Designing a minibinder for Cystatin-A3

The target is Cystatin-A3 from Dictyosteliaceae.

Target sequence: MTGGISPHPINATPEIQEITNTVKEQLEKKLGTNYSIFQAISYKKQLVNGMNYFIKVKTDNGYDHIRVYEAFKGTPNLVSVQQHKSLEDDITYF

Starting binder sequence: QSLLERLRSIFEDALKKPKRKKKDLEKFFNEITEFFRNNGMEEDLDFTFDFSGISDETFDELFEDYVEFFEKLLKKVLKKRQ

All structures and effects on binding described here are computed judgments about a modelled interface, and none has been measured.

1. Q: What happens when the binder takes L45K in a loop and K76H in helix 3? A: The pair is predicted to destabilize the complex greatly, so the starting design remains the template, the design that receives the next mutations. Binder L45 only grazes target I5, as binder K76 does target E15, yet the variant cannot be placed reliably. Such faint contacts do not explain the loss, and either mutation could be responsible.

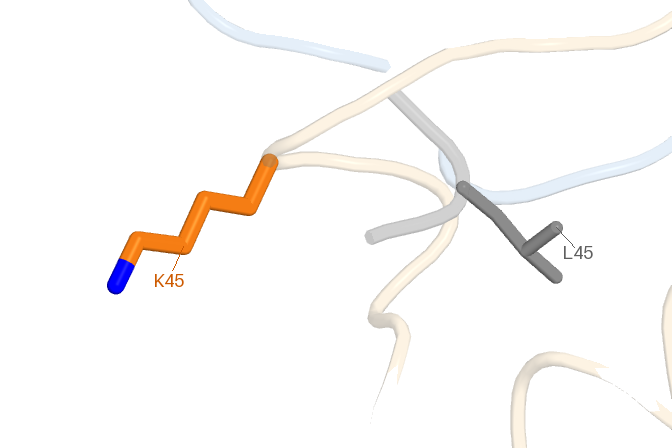
L45K, overlaid on the template's pose, with the old side chain gray and the new one orange; target residues, blue in other close-ups, are too distant to appear. Throughout, dashed lines are the polar contacts of just the one model drawn; a bond that most other predictions lack is treated as absent in the text.

2. Q: How does the binder fare with L62Y in helix 3? A: It is predicted to bind worse. Tyrosine rests against target N49 and F72, as leucine does, but binder E68 loses its salt bridge to target K73 and binder F49 its packing against target G3. The larger ring may nudge the partners out of alignment.

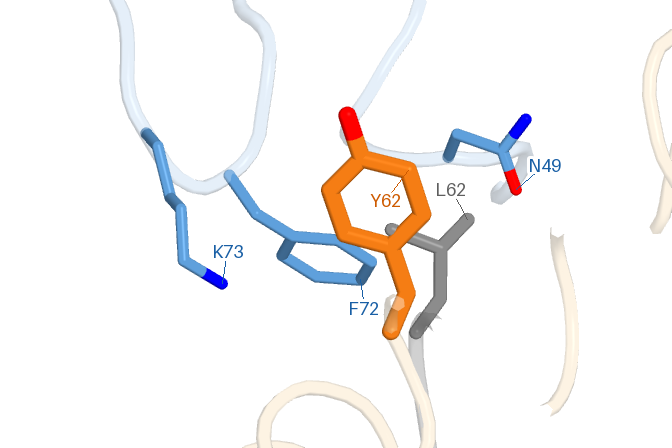
L62Y beside target N49, F72 and K73.

3. Q: What does T58I, also in helix 3, do? A: It is predicted to stabilize the complex and joins the template. Neither side chain holds a lasting contact with the target. Elsewhere, binder L45 now packs against target I5, binder D50 meets target T2, and binder F51 forms a backbone hydrogen bond with target M1. The benefit seems indirect, perhaps because isoleucine suits the helix better.

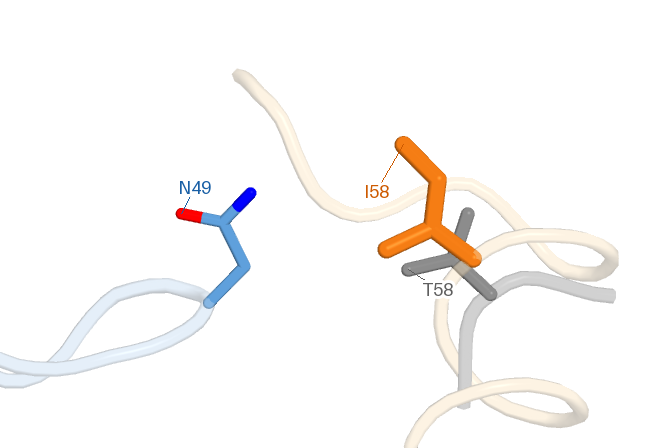
T58I with target N49.

4. Q: What if binder position 62 becomes smaller and polar, through L62T? A: This scores below the template. Leucine lies against target N49, whereas threonine finds no steady partner. Binder I54 and Y66 gain contact with target V48, but backbone hydrogen bonds to target M1 and G3 disappear, along with packing against target T2. Taken with round 2, this suggests that a medium-sized hydrophobic side chain fits here.

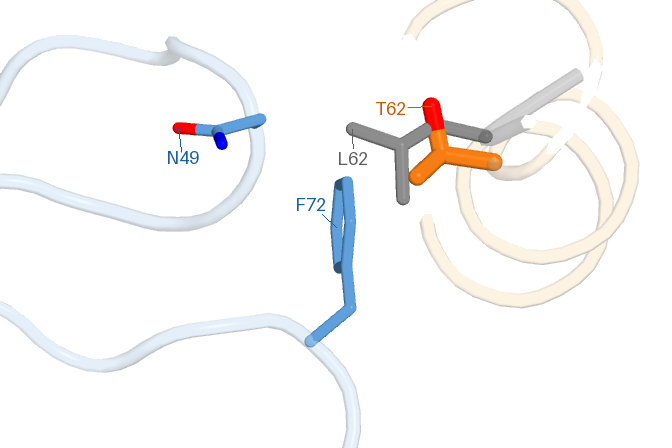
L62T with target N49 and F72.

5. Q: How do F49V in the binder's strand and D60A in helix 3 work together? A: The calculation favors the pair, and both enter the template. Phenylalanine contacts target G3, G4 and L47, with a backbone hydrogen bond to G3; valine instead sits against target M1 and L47. Binder position 60 has no stable target contact either way. Binder E26, D50 and F51 also lose interactions with the target's N-terminus, so the contacts do not readily explain the gain, and neither mutation can be credited alone.

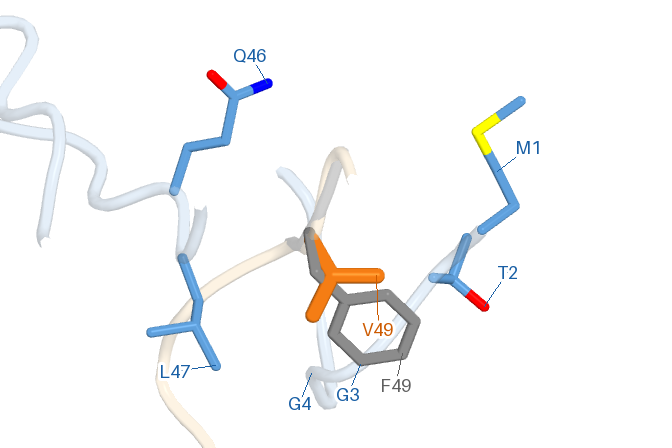
F49V among target M1, T2, G3, G4, Q46 and L47.

6. Q: What follows when D65T removes a negative charge from helix 3? A: The mutation is predicted to be harmless, though no improvement, and is not kept. Threonine still touches target F72 but gives up aspartate's salt bridge to target K73. Meanwhile, binder T33 reaches target I5, and binder D46 adds interactions with target Y43 and K45. The bridge may be dispensable, or these gains may offset it.

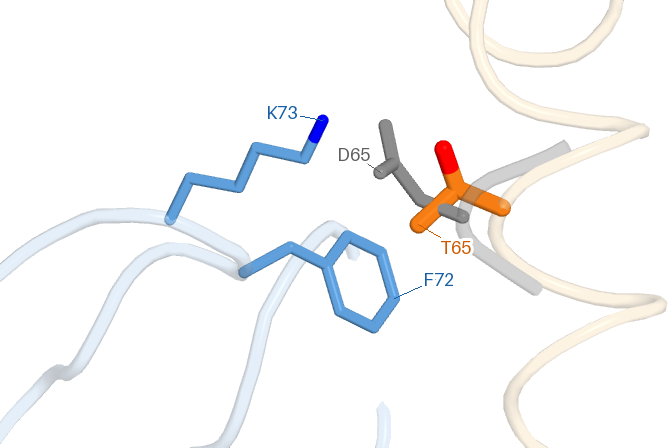
D65T beside target F72 and K73.

7. Q: What is the effect of the loop mutations R20L and F51Y? A: Together they are predicted to bind worse. Binder position 20 has no lasting target contact before or after. Binder F51 leans on target L47, and tyrosine loses that hold, although binder I54 picks up target V48. A hydroxyl may be unwelcome in this hydrophobic spot, but R20L could also contribute.

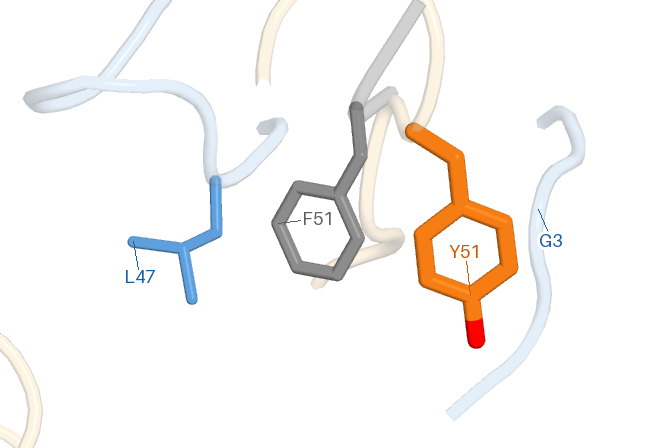
F51Y with target G3 and L47.

8. Q: How does the complex respond to Y66K in the binder's third helix? A: A large destabilization is predicted. Tyrosine packs against target L47 and F72 and hydrogen-bonds to the backbone of target V48. With lysine, no dependable binding arrangement emerges. A flexible, charged side chain is probably a poor substitute for a ring among these nonpolar residues.

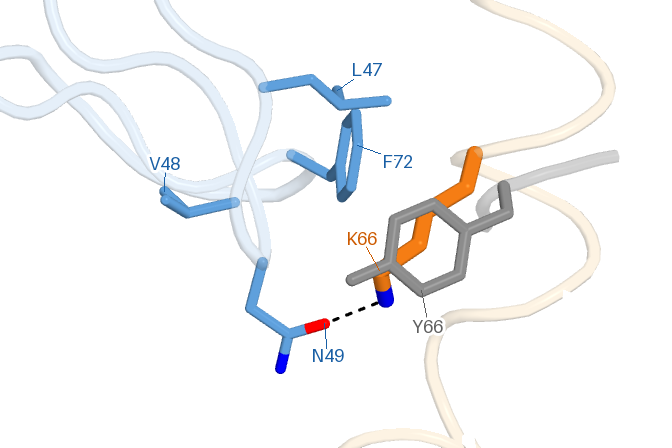
Y66K with target L47, V48, N49 and F72.

9. Q: And a hydrophobic residue at the same position, Y66I? A: This too scores far below the template, with no reliable placement on the target. Isoleucine is nonpolar, but it is shorter than tyrosine and has no hydroxyl to offer target V48. Hydrophobicity alone appears insufficient: the site probably needs the ring's reach, the hydrogen bond, or both.

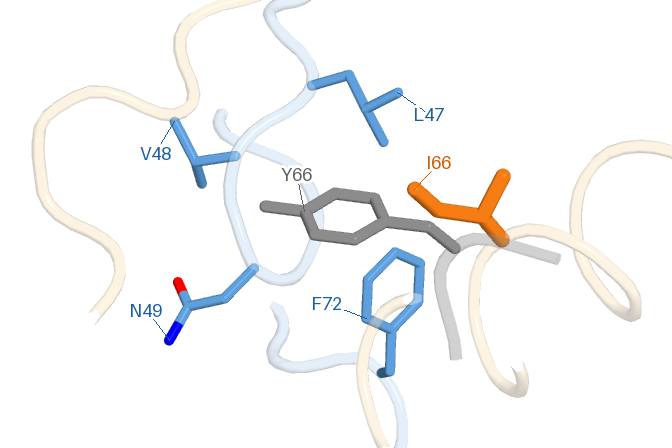
Y66I with target L47, V48, N49 and F72.

10. Q: What does F51K do in the loop after the binder's strand? A: It is strongly disfavored by the calculation. The template's phenylalanine covers part of target L47, while the lysine variant has no well-defined docked position. Burying a charge against leucine would be costly, and the tyrosine of round 7 is also consistent with a preference for a fully nonpolar side chain.

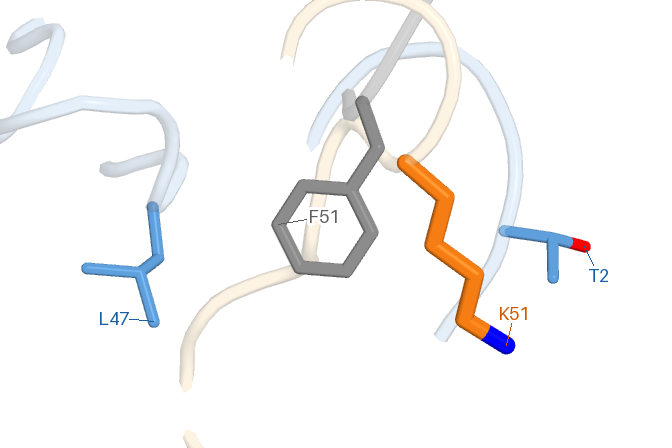
F51K with target T2 and L47.

11. Q: What comes of pairing D46I, in the loop before the strand, with V49H in the strand itself? A: The variant is predicted to bind much worse, and its position on the target becomes uncertain. In the template, binder D46 touches target I10 and forms a salt bridge with target K45, while binder V49 meets target M1 and L47. Isoleucine cannot make that bridge, and histidine brings polarity to a greasy patch. Either could account for the loss.

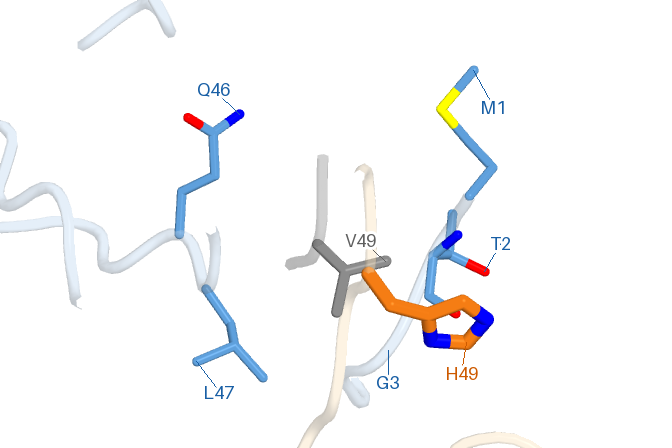
V49H, overlaid on the template's pose, with target M1, T2, G3, Q46 and L47.

12. Q: How do D44E in that loop and D50Q in the strand compare with the template? A: They score far below it. Binder residue 44 loses a glancing contact with target I5. Glutamine at binder position 50 keeps the packing against target Q46 and the backbone hydrogen bond to target L47, and even adds target V48. However, binder F51 comes away from target L47. That loss may matter, though the contacts only partly explain so large a drop, and the mutations are not tested separately.

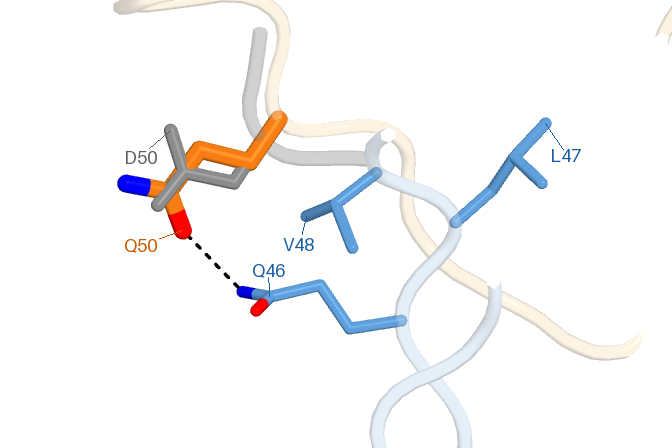
D50Q beside target Q46, L47 and V48.

13. Q: What happens with F47Q, just before the binder's strand? A: It is predicted to destabilize the complex severely. Binder F47 lies against target K45 and L47, and with glutamine no trustworthy pose is found. The ring probably covers the leucine and the hydrocarbon stem of the lysine in a way that a polar amide cannot.

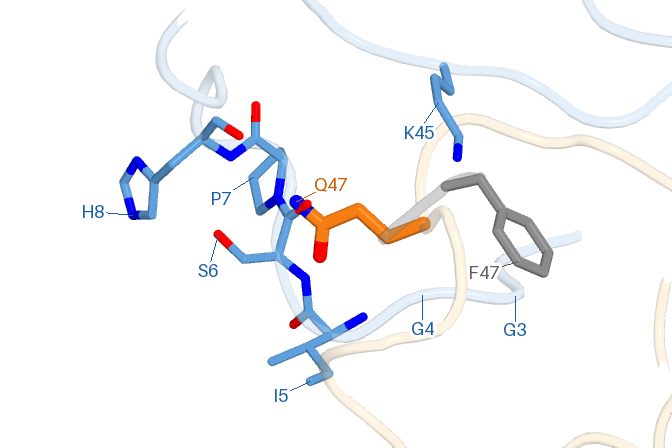
F47Q, overlaid on the template's pose, with target G3 through H8 and K45.

14. Q: What about E43G in the loop, combined with D50H in the strand? A: The calculation heavily disfavors the pair and cannot settle how it docks. In the template, binder E43 contacts target I5, while binder D50 touches target Q46 and pairs its backbone with target L47. Glycine may loosen the loop, or histidine may crowd the strand; this round cannot distinguish them.

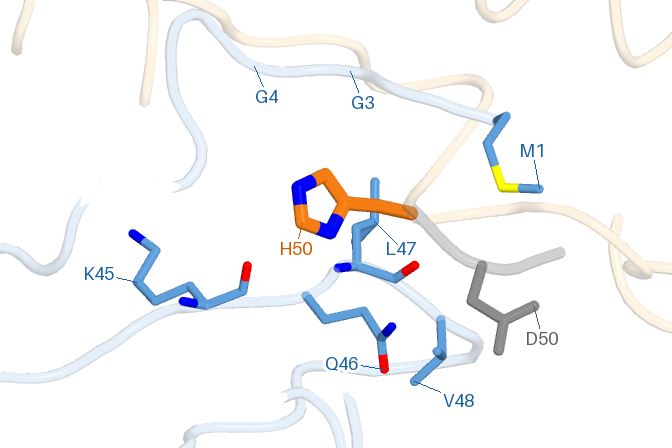
D50H, overlaid on the template's pose, with target M1, G3, G4 and K45 through V48.

15. Q: What does reversing a charge in helix 1 with D13R do? A: It scores about level with the template and is not carried forward. Neither aspartate nor arginine steadily engages the target, which probably explains the tolerance. A new contact between binder T48 and target G4 brings no evident advantage.

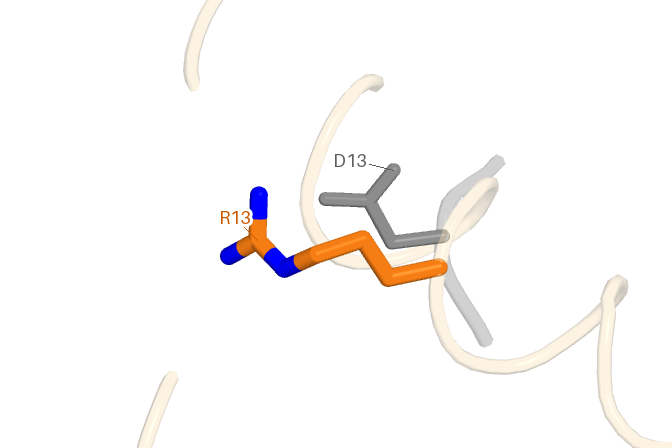
D13R, with no target residue near enough to be drawn.

16. Q: How does the loop mutation L45M turn out? A: It is predicted to bind about as well as the template, which stays unchanged. Leucine just brushes target I5, while methionine makes a backbone hydrogen bond with it. That bond needs no particular side chain, and the two similarly sized hydrophobic residues seem interchangeable here.

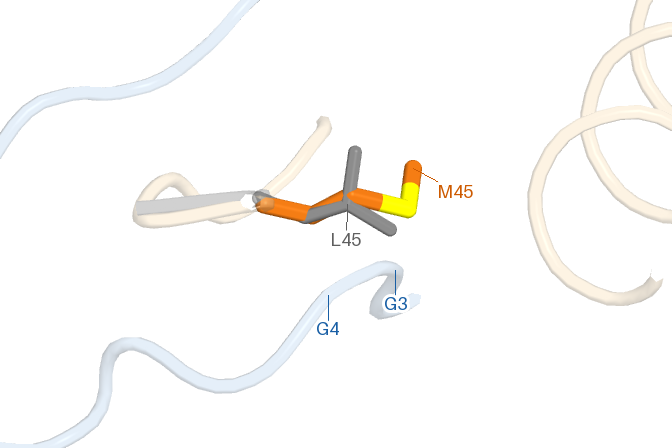
L45M with target G3 and G4.

17. Q: What if the same loop receives an aromatic residue, through E43W? A: Much worse binding is predicted. Glutamate rests against target I5, but tryptophan makes no lasting target contact. Binder L62 also leaves target F72, while binder I54 gains target V48. The bulky ring may disturb how the loop seats the binder, although these changes hardly explain the size of the loss.

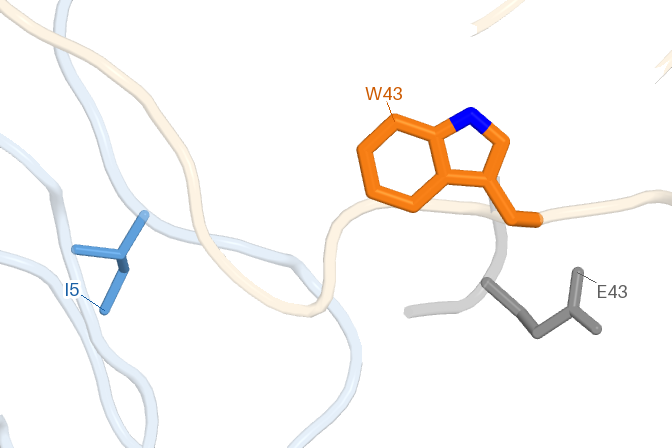
E43W with target I5.

18. Q: What results from removing a side chain in helix 3 with D65G? A: The mutation is predicted to be helpful and becomes part of the template. Glycine gives up the salt bridge to target K73 and only skims target F72. The binder shifts, bringing its E26 against target M1 and its D50 against target T2, while its V49 forms a backbone hydrogen bond with target G3. Since threonine also removes the charge without a gain, the extra room or flexibility of glycine is the likelier cause.

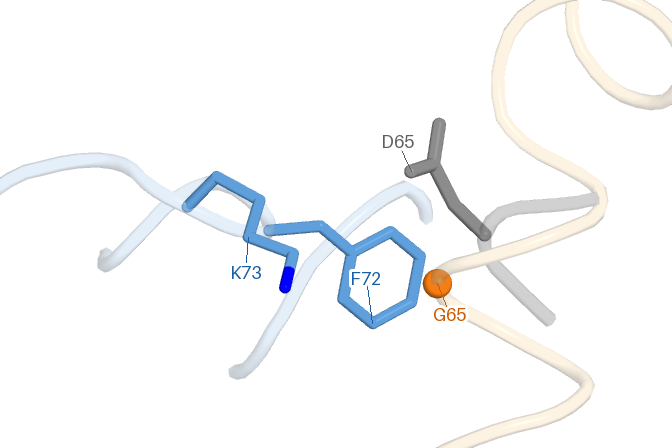
D65G with target F72 and K73.

19. Q: How does the binder fare with F47W in the loop and K72M in helix 3? A: It scores far below the template and cannot be docked with confidence. Binder F47 normally packs against target K45 and L47, whereas binder K72 scarcely reaches target E15. An oversized ring at binder position 47 is thus a plausible cause, but K72M cannot be excluded.

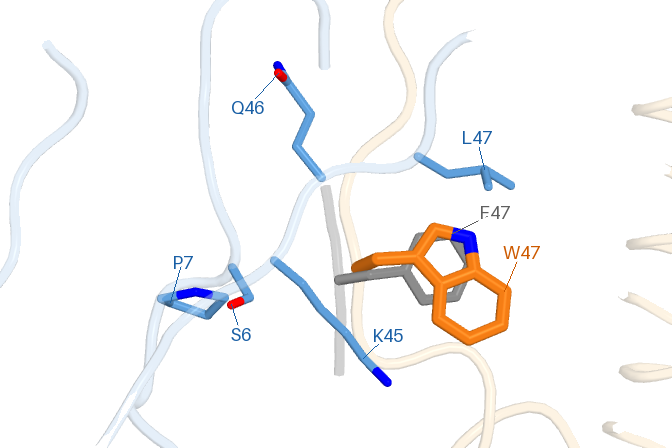
F47W with target S6, P7, K45, Q46 and L47.

The best design is the template from round 18, carrying T58I, F49V, D60A and D65G. It scores far above the starting design, and its interface is predicted with confidence.

Final binder sequence: QSLLERLRSIFEDALKKPKRKKKDLEKFFNEITEFFRNNGMEEDLDFTVDFSGISDEIFAELFEGYVEFFEKLLKKVLKKRQ

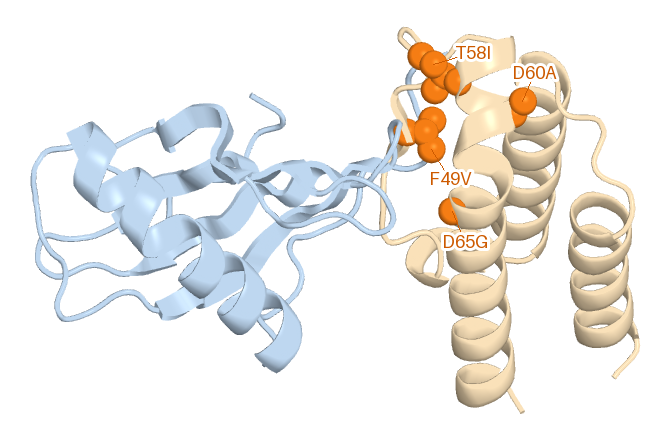
The final complex, with the target pale blue, the binder pale orange and the side chains that differ from the start as orange spheres.

For this target, the predictions favor a hydrophobic cluster around target L47, built from binder F47, V49, F51, Y66, F69 and F70. Single mutations most clearly support phenylalanine at binder positions 47 and 51 and tyrosine at 66, which also contacts target F72 and hydrogen-bonds to the backbone of target V48. At binder position 62, leucine is preferred over tyrosine or threonine against target N49 and F72.

The favored design also pairs its short strand, T48 to D50, with the backbone of target G3, K45 and L47, while binder E26, F29 and F51 hold target M1. Acidic binder residues D46 and E68 form salt bridges with target K45 and K73, respectively, though neither is tested alone. Isoleucine at binder position 58 and glycine at 65 appear to help indirectly, and V49 and A60 are supported only as a pair.

The predictions argue against lysine at binder positions 51 and 66, isoleucine at 66, glutamine at 47 and tryptophan at 43. They also suggest caution in replacing binder D46 or D50, placing histidine at 49, or enlarging the rings at 47 and 51, although that evidence comes from paired mutations.